Antibody contacts on a proline-rich surface of DNA primase

The problem at this site is to hold a largely helical surface where prolines, alanines and isoleucines lie among a few charged and polar side chains. The nonpolar groups offer no hydrogen bonds and must be matched by shape, while the polar ones need partners if they are buried. The target is an alphaproteobacterial DNA primase, possibly just one domain, and the binder is an antibody Fv. All structures and outcomes here come from computation, with no affinity measured.

Target sequence: MRLMLIAALSTLPLSATAQNPICAPTGEIVARAVEARKDGQEAPQAIKVISADMTGEMAPYEPAVQPLVDWVYTLDEGQLAEDVAGSYVTQCEAQ

Starting antibody: VH: QVQLVESGGGLVKPGGSLRLSCAASGFTFSDAYMSWVRQAPGKGLEWVGRIKPKDLGYTTDYAAPVKGRFTFSRDDSKNTLYLQMSSLKTEDTALYYCTTDNYDYSDGPTRLNYWGQGTLVTVSS VL: DIQMTQSPSSLSASVGDRVTITCRASQSVLNLVNWYQQKPGKAPKFLIYAASRLAGGVPSRFRGSGSGTDFTLTISSLQPEDFATYYCQQALPLPLTFGQGTKVEIK

Backbone model:
């Protein structure tokens, strides 16, 4: 996992309001990456499967699939037991 | 090693059509996302669109100014990317680059890491 | 569409100077920003990806940093071969968009 993806999400003050437009769609990608990893898929297969679903309104966010899957695949078992996608969205929106 | 060579540029009148080709070598073309980027004379870079590899259905995404007028295709057996342009406008005048993210690393299709030399398209009456 | 705004539009510097170019995205793009170098008459050269990772063969005097909306490219000791125009590019979401470019001139 790239430390900078996490660092990008952990900047200072929390605004209780404006939703960053990329956070919900990329949060869905994180959720799917976590599911794929828990199901025992290798990262390249997970990337391919998730990328295939980046159509319609999700098409603009397909470039995030590979970096987010790779990040999820660096997490340890304890981290995977947590609500990874929820934590990601919270940190993403705290921008 | 990685080599991208564009061809097919030239002078065309507004409303005309032109087909560009990009011959690729030095990587597994069939696994790669392929893009076109253009640069009007003296101007910056503008992404035109991309075509996904076979495993993702060869689907395409286009920038708004060209959607409906430009069509990407590829022939993996010839390692060649194509750009079919129609209803050309003077604002389409540019040097057209073939680019790729060759899918060899964790950064995915977010980078345009290999570029050809470009082929010039001039749309002028 | 994401607007990428580079600053400055151009600069002049001497060999050995530290040069900093900034790029601001109109909304968060995570760390998904690339940098390219383009010399007159040549194709762009891939320089930096994911905000801070150097492409192969890029000298270590180049450094990228930033996340969210604010990104920088730094050349720690400008060399004569660094005379070029530099572009940032965001990669999330589509369409991919570039900054307008920063022309670096060597005095």

Numbering runs sequentially along each chain, without an antibody numbering scheme. At the start, heavy R50 and D55 form salt bridges with target E62 and K48, heavy Y33 hydrogen bonds to target E62, and CDR-H3 reaches target Q66. The light chain covers target P21, I22 and much of the stretch from P60 to P67. Each round edits the running best, initially this antibody.

Round 1 makes light N31M and S52W, and on this prediction binding would be far weaker. Neither original residue, in CDR-L1 and CDR-L2 respectively, has a steady contact. Light M31 only grazes target P67 and light W52 finds no partner, although light L92 gains packing on target T26. The contacts do not explain so large a loss.

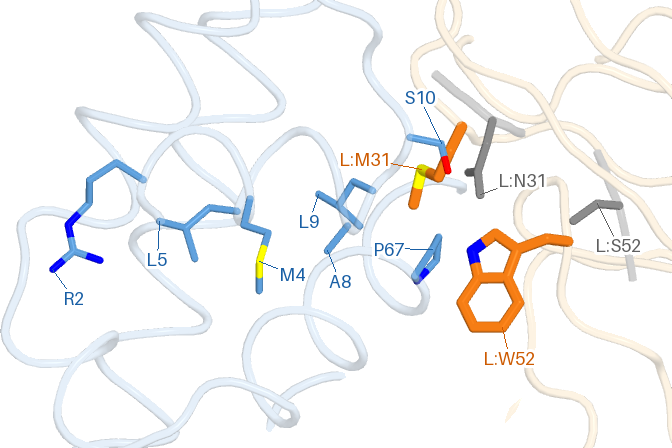
Light N31M and S52W with target residues including M4, L5, A8 and P67, showing old side chains in gray, new ones in orange and the target in blue. The close-ups each come from a single predicted structure, whose polar contacts are dashed; only those that persist from model to model count as bonds in the text.

Round 2 combines heavy R50K with light L94F, and the antibody is predicted to bind worse. In CDR-L3, light F94 keeps the leucine's backbone hydrogen bond to target P60 and its packing on P60 and P63. In CDR-H2, heavy K50 loses the salt bridge to target E62. Lysine keeps the charge but lacks arginine's reach and broad guanidinium group, which makes it the likelier cause.

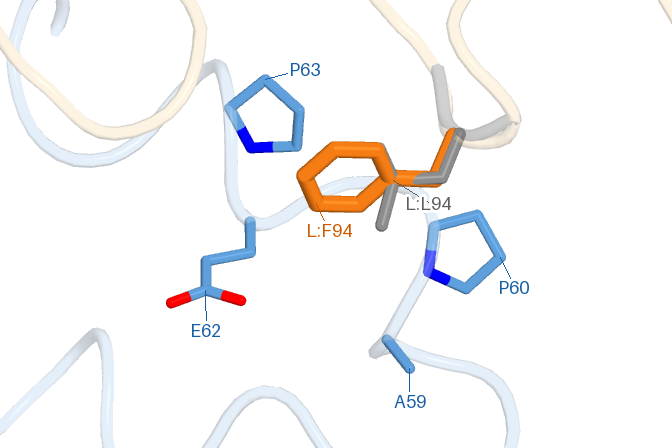
Light L94F with target A59, P60, E62 and P63.

Round 3 brings heavy D55M, L56I and D107E, and the computed effect is a reduction in binding. Heavy I56 covers target S51 and A52 as leucine did. Heavy E107 gives up a marginal contact with target Q66, on which heavy Y103 now packs. Heavy M55 lies against target K48 but cannot pair with its charge, so the missing salt bridge is a plausible cost.

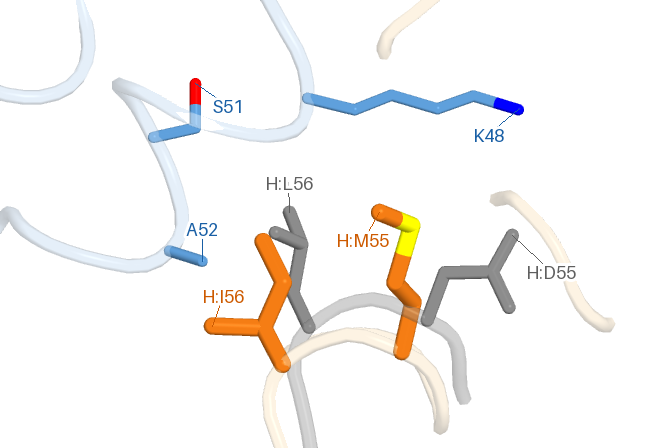
Heavy L56I and D55M with target K48, S51 and A52.

Round 4 makes light L30F and L92M, which the model expects to weaken binding greatly. Both positions keep their packing on target I22, while light F30 adds target C92 and light M92 adds target P63. Touching more residues need not mean fitting better, and these two replacements may sit less comfortably around target I22 than the leucines.

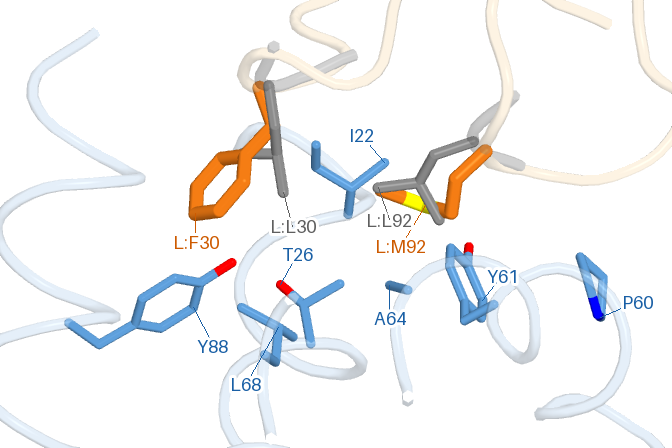
Light L92M and L30F with target I22, T26, Y61 and A64.

In round 5, light V29I and L30P leave the antibody binding far worse in the prediction. Position 29 barely reaches target I22 either way, but light P30 leaves I22 for target L9. Light L32 loses target P67, and heavy G108 loses its backbone hydrogen bond to target Q66. Packing gained by heavy K52 and light L92 and P93 does not compensate. Proline restricts the backbone and may distort CDR-L1.

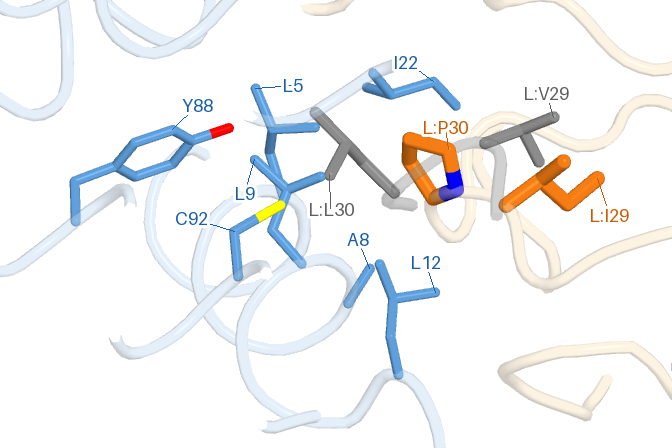
Light L30P and V29I with target L9, I22, Y88 and C92.

Round 6 pairs heavy G108N with light L92P, and the predicted effect is an improvement. Heavy N108 lacks the glycine's backbone hydrogen bond to target Q66. Light P92 releases target I22, keeps Y61 and A64, and adds P63, which light A91 also reaches. The compact ring may settle CDR-L3 against this nonpolar patch, though neither edit is tested alone. Both enter the running best.

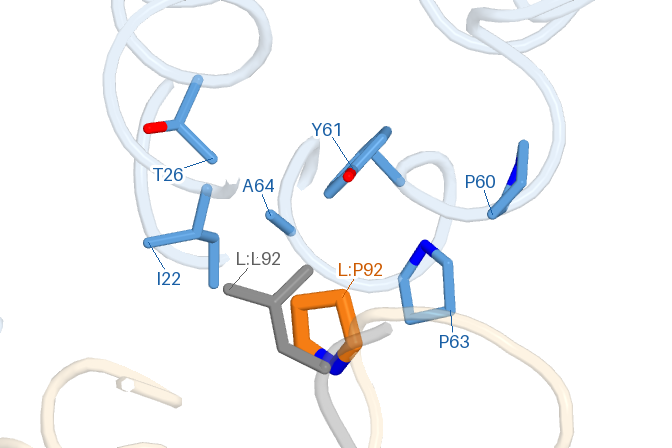
Light L92P with target I22, Y61, P63 and A64.

Round 7 makes heavy Y103W with light S52T and P93W, and modelled binding is far weaker. Heavy W103 extends its packing from target Q66 to P44 and I47, and light position 52 remains out of contact. Light W93 abandons target P60 and Y61 for M1. The pose shifts, bringing a salt bridge from heavy K52 to target E62 but pulling light A91 off target P63 and light P92 off target Y61. The indoles may be too bulky for the earlier arrangement.

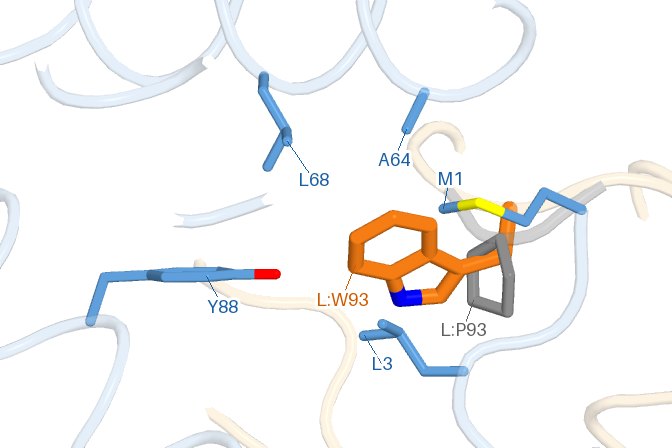
Light P93W with target M1, L3, A64 and L68, the old binder laid onto the new pose.

With heavy K52I and P109D in round 8, the antibody is expected to bind about as well as the running best. Heavy K52 only brushed target S51 and E62, and heavy P109 only brushed target D70. Neither replacement makes a steady contact, so little seems to be at stake. The pose shifts and heavy L56 gains packing on target K48, but the edits are not kept.

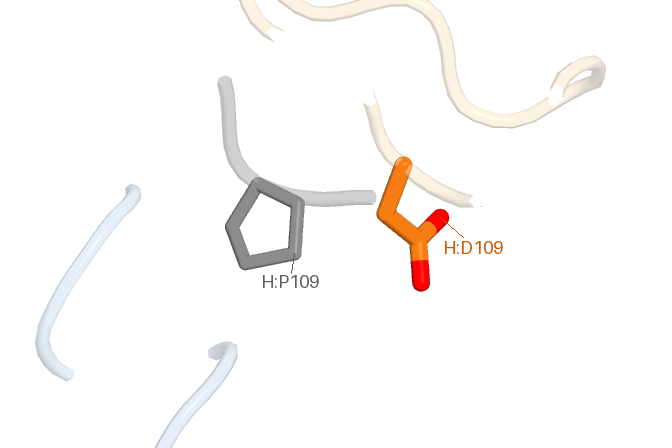
Heavy P109D, the old binder laid onto the new pose, with no target residue near enough to draw.

Round 9 combines heavy K52L with light P92L and P93M, for a computed improvement in binding. Heavy L52 drops the lysine's faint contacts. The restored light L92 trades target Y61, P63 and A64 for I22, while light M93 keeps the packing on target P60 and Y61. As the pose shifts, light L96 takes over target P63 from light A91, and light S28 hydrogen bonds to target Q95. Removing consecutive prolines may let CDR-L3 settle differently, so the best residue at 92 could depend on its neighbor. All three edits are carried forward.

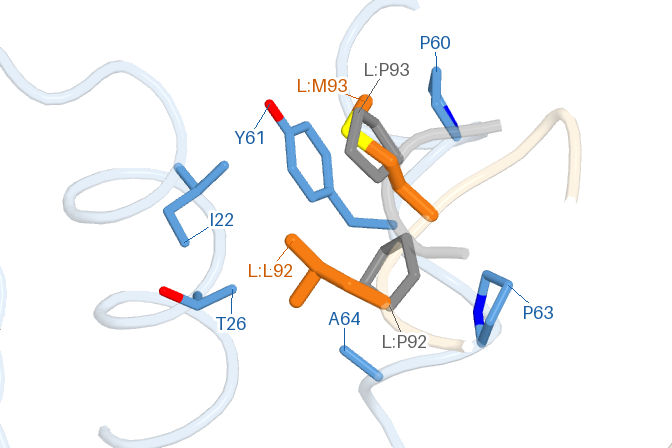
Light P92L and P93M with target I22, P60, Y61 and P63.

Round 10 makes light S28D, L32T and L92T, which on this prediction would make binding far weaker. Light D28 loses the hydrogen bond to target Q95. Light T32 keeps target P67 but loses A64, and light T92 exchanges packing on target I22 for a backbone hydrogen bond with A64. Shorter, more polar side chains probably leave this nonpolar surface poorly covered.

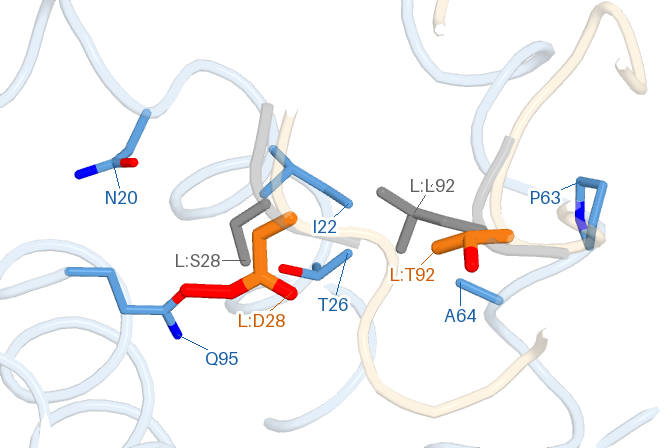
Light L92T and S28D with target N20, I22, A64 and Q95.

After heavy Y33L, N102E and R111W in round 11, the antibody is predicted to bind much as before. Heavy L33, in CDR-H1, loses both the hydrogen bond and the packing with target E62. Heavy E102 loses a faint contact with target Q66, while heavy W111 turns one into packing. Heavy Y105 gains a hydrogen bond to target D70 but leaves I47. Either these changes offset each other or each matters little, and the running best stands.

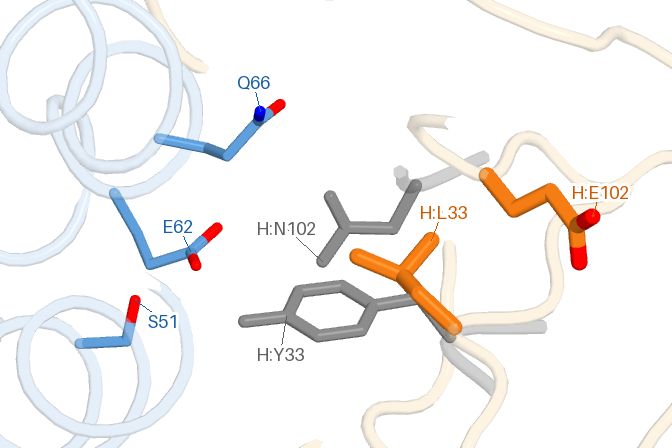
Heavy Y33L and N102E with target S51, E62 and Q66.

Round 12 pairs heavy G57S with light S28L, and the modelled effect is an improvement. Heavy position 57 has no steady contact before or after. Light L28 replaces the serine's hydrogen bond to target Q95 with packing on target N20, I22 and Q95. Light L92 also gains target Y61, and heavy Y105 hydrogen bonds to target D70. Better nonpolar cover around target I22 is a likely explanation, though heavy S57 could act indirectly. Both edits are kept.

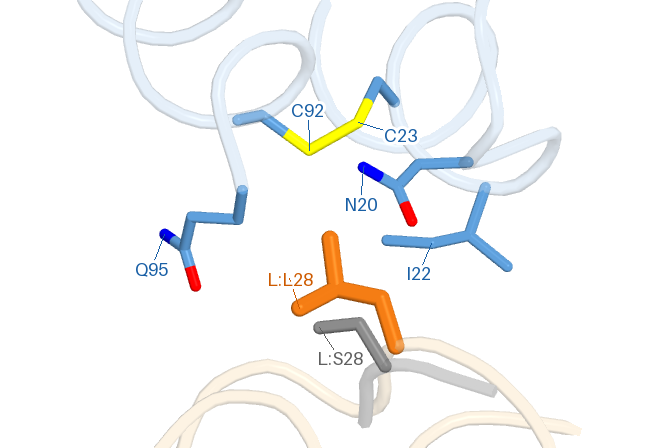
Light S28L with target N20, I22 and Q95.

Round 13 makes heavy Y33K and P109R with light Q27L, and predicted binding is little different. Heavy K33 swaps the tyrosine's hydrogen bond and packing for a salt bridge with target E62. Heavy position 109 stays clear of the target, and light L27 firms up a slight contact with target P21. An exposed salt bridge may barely repay the cost of displacing water. The edits are not retained.

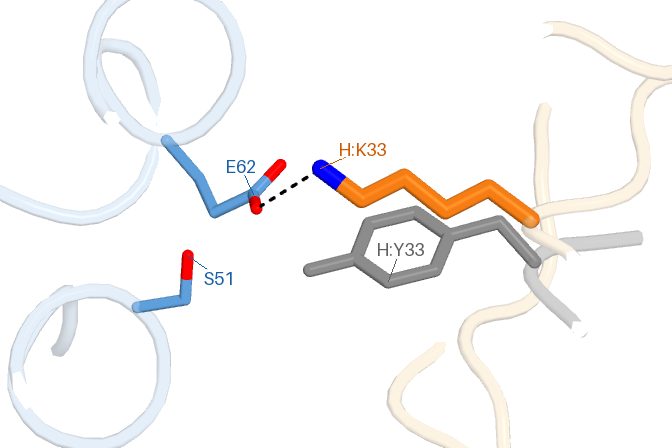
Heavy Y33K with target S51 and E62.

Round 14 combines heavy Y103I with light L28K and L92M, and the antibody is expected to bind worse. Light K28 keeps the leucine's packing partners and adds hydrogen bonding to target Q95. However, heavy I103 loses target Q66, and light M92, while still on target I22 and Y61, lacks the backbone hydrogen bond to target A64 that L92 makes in the running best. These losses, or a charge beside target I22, could outweigh the gain.

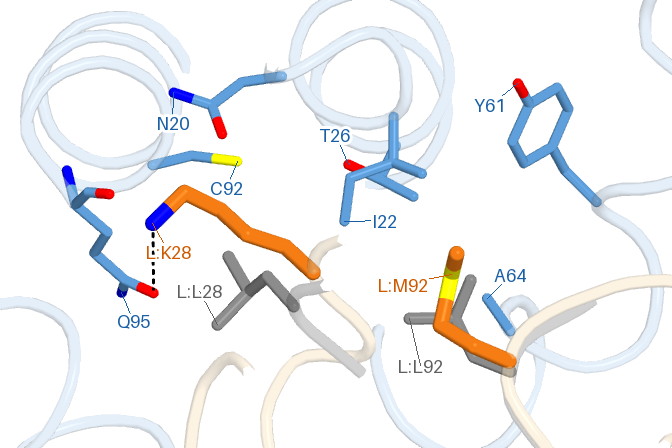
Light L28K and L92M with target N20, I22, Y61, A64 and Q95.

Round 15 brings heavy Y103N and light M93Y, with a roughly neutral computed effect. Heavy N103 still packs on target Q66 and adds a hydrogen bond, a natural pairing of amides, while heavy Y105 loses its bond to target D70. Light Y93 covers target P60 and Y61 as methionine did, suggesting room for a single aromatic ring. The running best is unchanged.

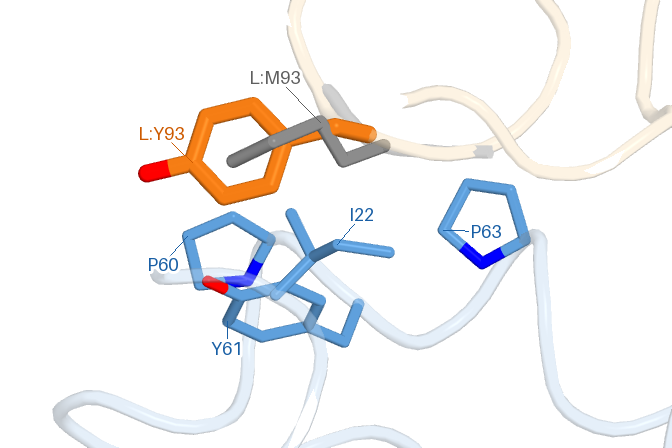
Light M93Y with target I22, P60, Y61 and P63.

Round 16 makes heavy R111N with light L30Y and L92Y, and on this prediction binding would be far weaker. The model cannot place the antibody reliably, so the new contacts are unknown. Heavy R111 only skimmed target Q66, whereas both light leucines packed on target I22. Crowding there by two tyrosines is a reasonable guess.

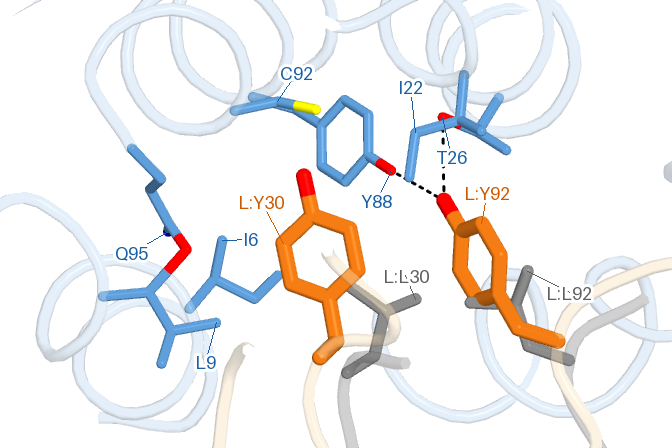
Light L92Y and L30Y with target I22, T26, Y88 and C92.

With heavy Y33E and R111M in round 17, the antibody is predicted to bind about the same. Heavy E33 replaces the tyrosine's contacts with a like charge near target E62, heavy M111 makes no steady contact, and light L92 loses target Y61. The contacts do not explain the lack of a penalty, but the similar results with leucine and lysine suggest that heavy position 33 contributes little. Neither edit is kept.

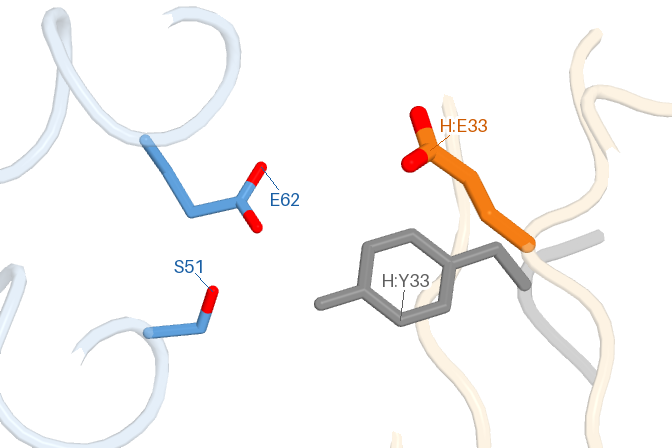
Heavy Y33E with target S51 and E62.

The best design overall is the one from round 12, with a confidently modelled interface and far better predicted binding than the start. It carries heavy K52L, G57S and G108N and light S28L and P93M, with light position 92 back at leucine.

Final antibody: VH: QVQLVESGGGLVKPGGSLRLSCAASGFTFSDAYMSWVRQAPGKGLEWVGRILPKDLSYTTDYAAPVKGRFTFSRDDSKNTLYLQMSSLKTEDTALYYCTTDNYDYSDNPTRLNYWGQGTLVTVSS VL: DIQMTQSPSSLSASVGDRVTITCRASQLVLNLVNWYQQKPGKAPKFLIYAASRLAGGVPSRFRGSGSGTDFTLTISSLQPEDFATYYCQQALMLPLTFGQGTKVEIK

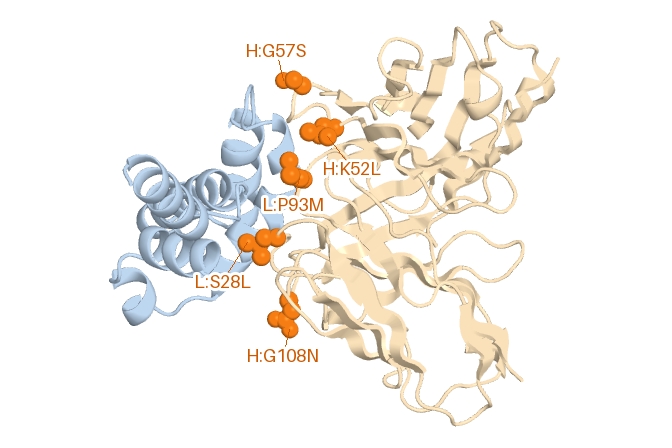
The final complex, with the target in pale blue, the binder in pale orange and side chains that differ from the start as orange spheres.

The predictions favor medium-sized nonpolar side chains on the light chain, with leucines at 28, 30 and 92 around target I22 and at 32 on target A64 and P67. Light M93, L94 and L96 cover target P60, Y61 and P63, while the backbones of light 92 and 94 hydrogen bond to target A64 and P60. Proline at light 92 and tyrosine at light 93 are tolerated in the settings tried.

On the heavy chain, they favor keeping R50 paired with target E62, D55 paired with target K48, and an aliphatic residue at 56 over target S51 and A52. Tyrosine or asparagine at 103 suits target Q66, and Y105 spans target P44, I47 and D70. Heavy position 33 appears permissive despite its contacts.

Because edits always come in groups, the cautions apply to combinations. The predictions disfavor designs that break either salt bridge, replace light L30, put aromatic bulk or charge beside target I22, shorten the light leucines to threonine, or place tryptophans at light 93 and heavy 103.